# Nanobody substitutions at a dTTP/UTP pyrophosphatase interface

An arginine near the start of a helix marked the binding site on the target, a dTTP/UTP pyrophosphatase from Pseudomonadota. Around it lay a nonpolar patch and loops rich in basic residues. All structures and binding outcomes here were predicted by computation, not measured.

Target sequence: MSSSKGALISNFLRSDGPRRESLREEAARLKPTSRRTGLRPRLVLASASPRRLTLLGQAGIEPDGLRPASIDETPKRGEMPRSLVSRLARAKAETARDQIANDKDLADAFVLAADTIVAVGRRILVKPRFVEEAAESLQLLSGRNHRVLTGICLITPDDRVRMKIVDTRVRFKRLSKEEIEAYIASREWRGKAGGYAIQGLAGCFVQKINGSYTNVVGLPLTEVVAMLLGDGYPIHFNWLKLGEADPSS

Starting nanobody, the first working design: EVQLVESGGGLVQPGRSLTLSCAASGFTFSEYLMTWYRQAPGKQRELVAFIVQKKTAYADSVKGRFTISRDNAKNSIYLQMNSLRPEDTALYYCAADDGDGGWGALYYDYWGQGTQVTVSS

Modelled complex:
Amino acid sequence: MSSSKGALISNFLRSDGPRRESLREEAARLKPTSRRTGLRPRLVLASASPRRLTLLGQAGIEPDGLRPASIDETPKRGEMPRSLVSRLARAKAETARDQIANDKDLADAFVLAADTIVAVGRRILVKPRFVEEAAESLQLLSGRNHRVLTGICLITPDDRVRMKIVDTRVRFKRLSKEEIEAYIASREWRGKAGGYAIQGLAGCFVQKINGSYTNVVGLPLTEVVAMLLGDGYPIHFNWLKLGEADPSS
Amino acid sequence: EVQLVESGGGLVQPGRSLTLSCAASGFTFSEYLMTWYRQAPGKQRELVAFIVQKKTAYADSVKGRFTISRDNAKNSIYLQMNSLRPEDTALYYCAADDGDGGWGALYYDYWGQGTQVTVSS
């Protein structure tokens, strides 16, 4: 059974034509009445990724805490891409949930974790550590479709686990030897699954996206927002506050 | 070339303060997760504090006494250490990571050489 906030979530999802008063009433309904004494739901992100923080900020979501999890991210032998991202996202969320269990302010927070990989077929393109690995990844992606998969795990204050896998297909143009060499020299490939960052120079390589751009950056906002709303984390009230604050400046 | 250079360590008495600095070069500083770690003799390296954008986090053992800050114009992070205790004695390291892979000491992209802090009477 879903969280105790199911009826309130249904009000958001039914959307009788949302109005400011209706959203305010639902926000008041979401004030903690459970194990926490705070006035609003808390969110912990099981990541310290600058890209994921920026993406959440674009949606008006500011985590109340960051708990990056130190877990073994090595794929298991024969592990399929979808299994890998799902397992890692859940492990990160569960580890972060354990870390906050005794935190007086965050013990009953929502915990959000994600894991993103790039795959060509069943081949997982991990983050390259060396120039040669980056070149190999770009050569493999050149002129080809590939997949960017993100596993999302949300743990609710009542310890319910929600999982989603988001799959986005990306097509690269053919890359010349000169383009690959120049891109590698830029160092933008470092620390990126698949050896590229779509939000940077590698945006010049992308011919087509079927799916979510934010997923390719590192966190699929459509799905994350839907999961948070669906389990009673209020988001749209922050959007209303942005409209109210901006006119005076 | 990426470099991280720590400074500001030294020998201090309990209850005193120190400020550590880490100067970074060779990368776009503002996009990185920046972290202080420490390692006491015979112990494993432990996270002390990190900063990413404007968000900070601290180990429970230092919360309230240590403050991490960042100056993007100087490509530097700082660790203000107040009310120092003998158990804070350690080699303090600066580490940097620009993505999702910097979850443990083994996965940070860049590390400094460390600066020694010794707290004793």

Numbering ran sequentially along each chain, without an antibody scheme.

## Variant 1

E31R, F50Y and W103L altered all three binder CDRs. E31 had grazed target P50, F50 had rested on target A48, L66 and P68, and W103 on target P68 and A69. The variant was predicted to perform on par with the working design and was not kept. Y50 lost target L66 and L103 lost A69, but both retained P68, which may have sufficed.

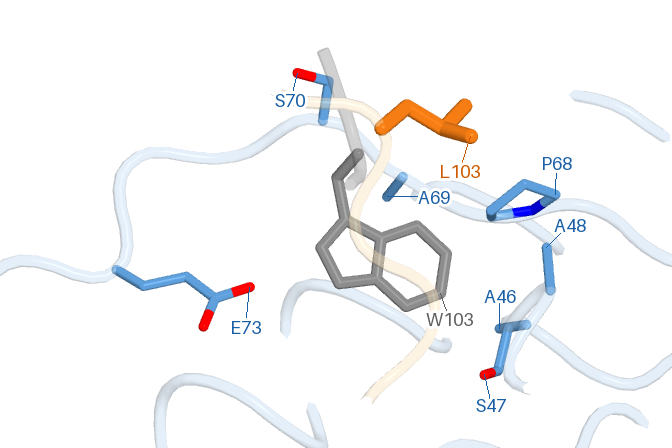
W103L near target A48, P68 and A69, with the old side chain gray, the new one orange and target residues blue. Throughout, dashed lines are the polar contacts of just the one model drawn; some don't hold up in repeat predictions, and the text doesn't count them.

## Variant 2

Q53D, D98V and W103F replaced a glutamine hydrogen-bonded to target P50 and T54, an aspartate paired with target K192, and the tryptophan on target P68. Predicted affinity fell. The binder shifted, D53 found no stable partner, V98 lacked the salt bridge, and F103 moved to target V126 and K127. The lost polar contacts probably contributed.

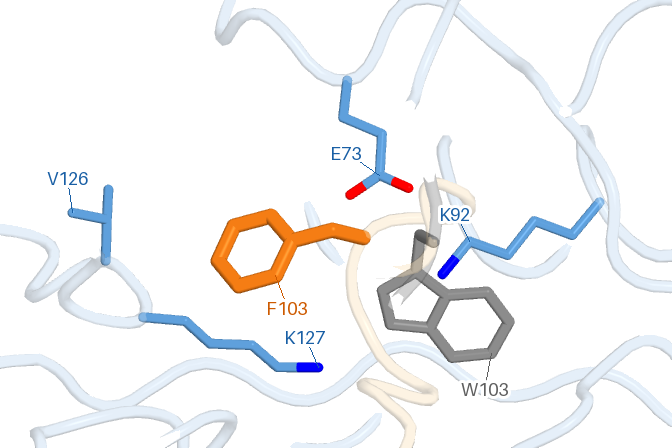
W103F near target V126 and K127, with the old binder superimposed on the new pose.

## Variant 3

E31D and Q53A changed residues facing target P50, while K55A replaced a lysine that engaged target E62, P63 and L66. The modelled interface was far worse than the working design's. No reliable pose emerged, though trimming two polar CDR2 anchors at once was a plausible cause.

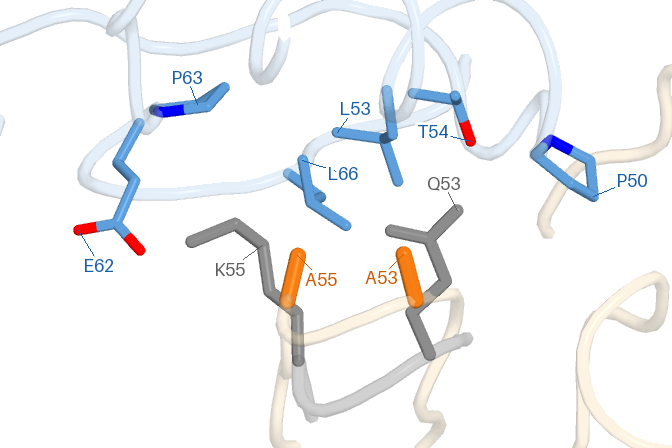
K55A and Q53A with target P50, T54, E62 and L66.

## Variant 4

L33F and V52Y enlarged residues lying against target A48 and target P50 and L53, respectively; G101D replaced a glycine skimming target K127. The combination was predicted to strongly disfavor complex formation. The binder could not be placed confidently, so crowding by the aromatic rings remained conjecture.

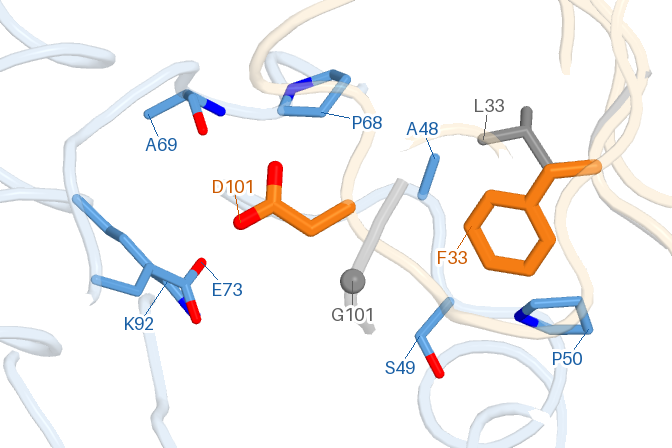
G101D and L33F near target A48, P50 and E73, with the variant superimposed on the earlier pose.

## Variant 5

G26Q and G99W replaced glycines that brushed target R187 and G191, respectively. D100E lengthened an aspartate bound to target S49, R51 and R52. In the prediction, this variant performed worse. W99 lay against target G191 and K192, but E100 lost the S49 hydrogen bond and R51 salt bridge, perhaps outweighing that packing.

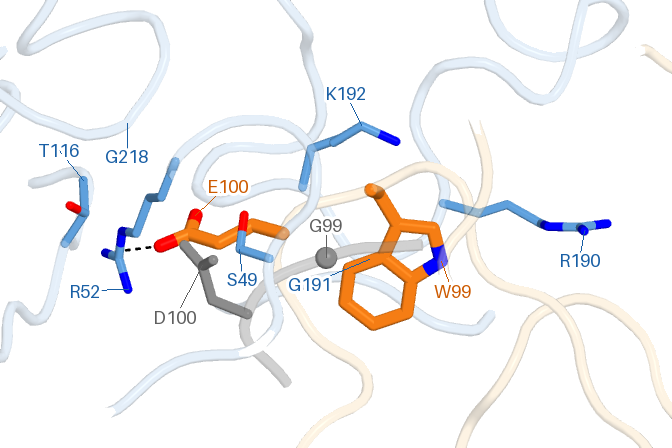
D100E and G99W among target S49, R52, G191 and K192.

## Variant 6

L33A shortened the leucine on target A48, while G101D and G104K added charges near target K127 and S70. Computed affinity held about steady, and the working design stayed. In a shifted pose, D101 formed salt bridges with target R52 and K92 but approached the acidic D115. Reduced packing on target A48 may also have offset any gain.

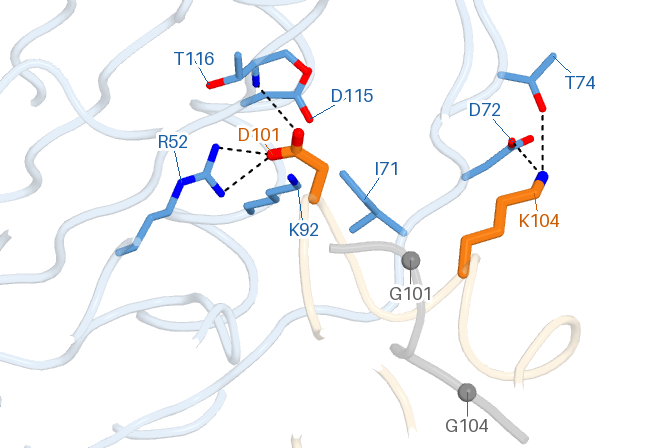
G101D and G104K near target R52, K92 and D115, with the old binder overlaid on the new pose.

## Variant 7

V52I, A57Y and G99D changed the valine on target P50 and L53, an alanine grazing target L66, and a glycine near target R51. The predicted interface was poorer. The binder moved: I52 kept its partners and Y57 reached target R67, but binder Q53 lost its hydrogen bond to target P50. Added bulk possibly displaced CDR2.

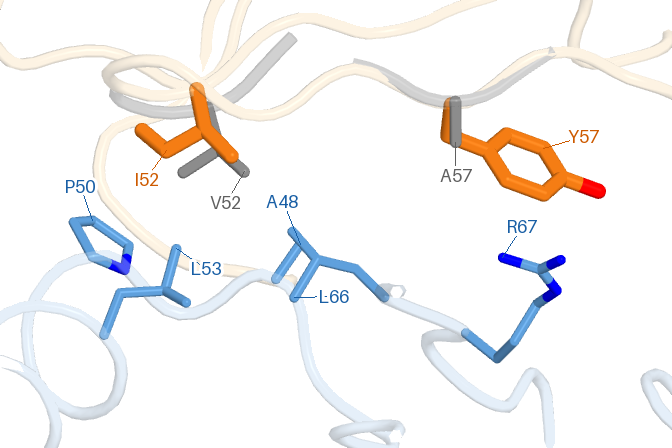
V52I and A57Y beside target P50, L53, L66 and R67.

## Variant 8

V52P and D98Q replaced the same valine and the partner of target K192; Y107H changed a residue without lasting contacts. Modelled complex formation seemed unaffected, and nothing was carried forward. The pose shifted, P52 added target L66, and Q98 hydrogen-bonded to target R51. These contacts may have balanced the lost salt bridges to target K192 and E62.

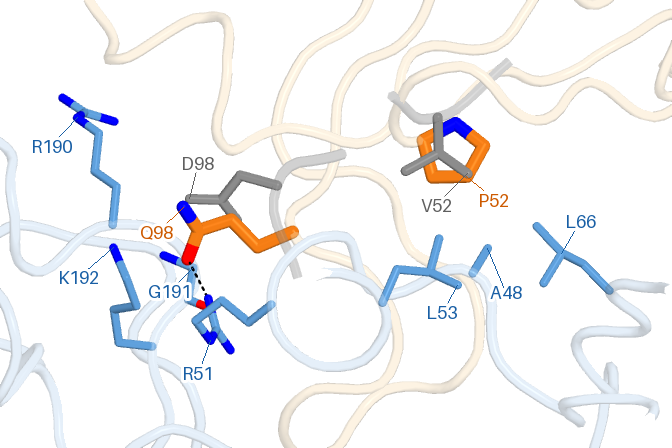
D98Q and V52P with target R51, L53, L66 and K192.

## Variant 9

A57T and G104R enlarged residues that lightly touched target L66 and S70, respectively. The variant was predicted to perform better and became the working design. T57 remained peripheral, while R104 settled against target V126. In the shifted pose, binder Y108 engaged target K127 and binder W103 reached target E73. This broader CDR3 contact apparently outweighed a lost salt bridge to target K192.

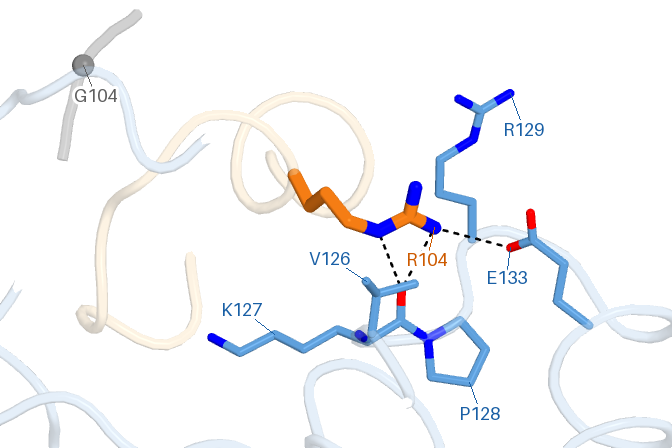
G104R near target V126 and K127, with the old binder overlaid on the new pose.

## Variant 10

G26S, D100E and R104S followed. G26 had hydrogen-bonded to target R187, D100 had engaged target S49 and K127, and R104 had met target V126. Expected affinity was essentially unchanged, so the working design stood. The pose moved and neither serine held a contact, but salt bridges from E100 to target R51 and from binder D98 to target K192 may have compensated.

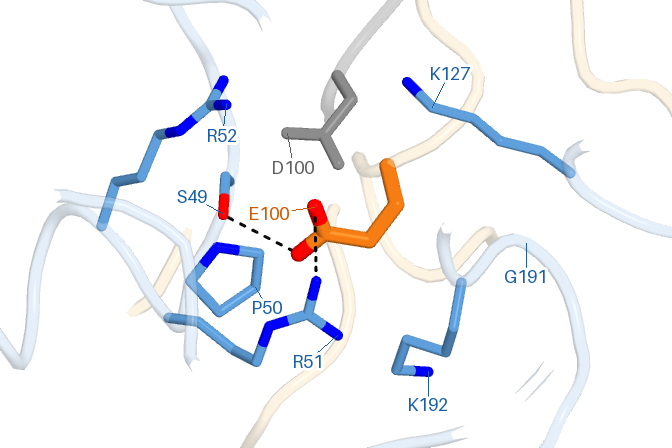
D100E among target S49, R51, K127 and K192.

## Variant 11

D97S and L106E changed CDR3 residues without stable contacts, and G101D replaced a glycine now grazing target E73. The computed interface improved, making this the working design. After a shift, D101 paired with target K127 despite the nearby E73, and binder D98 regained target R51 and K192. S97 and E106 made only glancing contacts. A more acidic loop plausibly suited this basic surface, although no substitution was isolated.

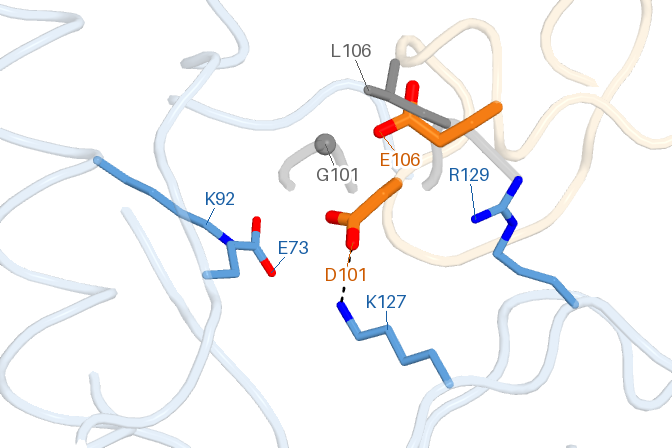
G101D and L106E near target E73, K127 and R129.

## Variant 12

F50M, G99Y and Y107F altered the phenylalanine on the nonpolar patch, a glycine near target G191, and a tyrosine now against target R129. Predicted complex formation was about as favorable, and the variant was set aside. F107 kept R129 and Y99 gained packing and a hydrogen bond to target K127. Possibly cancelling this, M50 lost target L66 and binder D98 traded target R51 and K192 for R190.

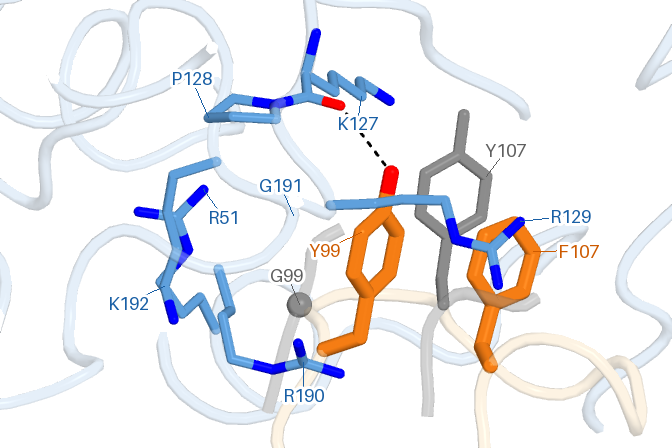
G99Y and Y107F beside target K127, R129, R190 and G191.

## Variant 13

R104L replaced an arginine now bonded to target I71 and E73, Y107W enlarged the ring on target R129, and Y108V shortened a residue skimming target R190. The variant performed better in the prediction and became the working design. L104 and V108 made little contact, whereas W107 spread across target K127, P128, R129 and G191. The larger ring may have helped, as may a restored salt bridge between binder D100 and target K127.

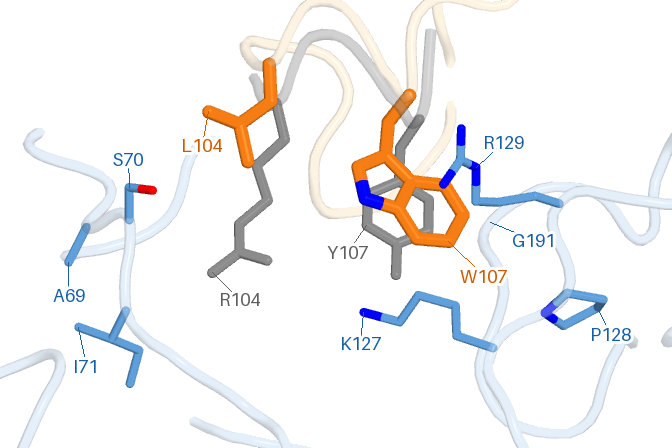
Y107W and R104L with target S70, K127, P128, R129 and G191.

## Variant 14

L33I, F50R and Q53S changed the leucine on target A48, the phenylalanine on target A48, L66 and P68, and the glutamine on target L53 and T54. Predicted affinity fell sharply. I33 retained its packing, but R50 only grazed P68 and S53 lost the T54 hydrogen bond. Arginine probably suited the nonpolar patch poorly, and serine may have been too short.

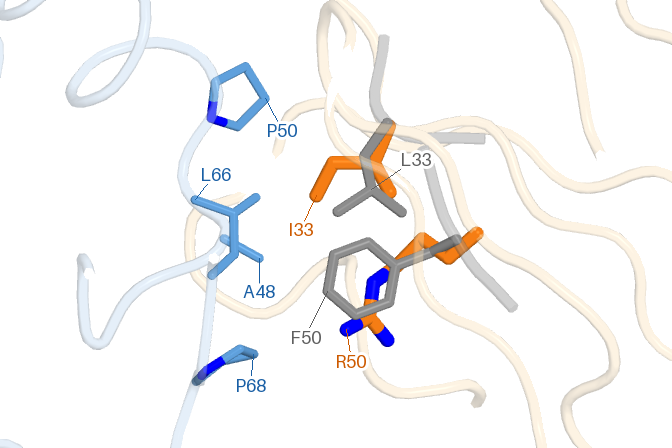
L33I and F50R near target A48, P50, L66 and P68.

## The best design and what the target favored

Variant 13 was best overall, with a confident interface and far better predicted binding than the start. It carried A57T, D97S, G101D, G104L, L106E, Y107W and Y108V.

Final sequence: EVQLVESGGGLVQPGRSLTLSCAASGFTFSEYLMTWYRQAPGKQRELVAFIVQKKTTYADSVKGRFTISRDNAKNSIYLQMNSLRPEDTALYYCAASDGDDGWLAEWVDYWGQGTQVTVSS

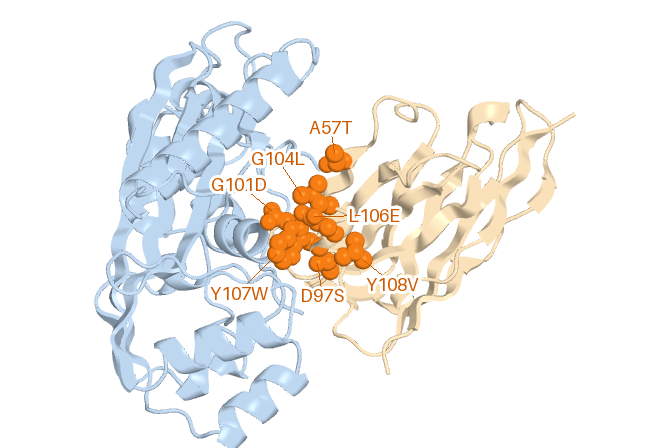
The final complex, with the target pale blue, the binder pale orange and side chains differing from the start as orange spheres.

The predictions favored nonpolar binder residues L33, F50, V52 and W103 over target A48, P50, L53, L66 and P68, bordered by hydrogen bonds from binder Q53, K55 and T57. In CDR3, they favored acidic side chains at 98, 100 and 101 facing target R51, K127 and K192, and a broad aromatic ring at 107 against target K127 to R129. Binder position 104 accepted varied side chains.

The predictions argued against aromatic rings at binder positions 33 and 52 together, a charge at 50, and shortening Q53, especially alongside K55. These changes always came in combinations, so their individual costs remained uncertain.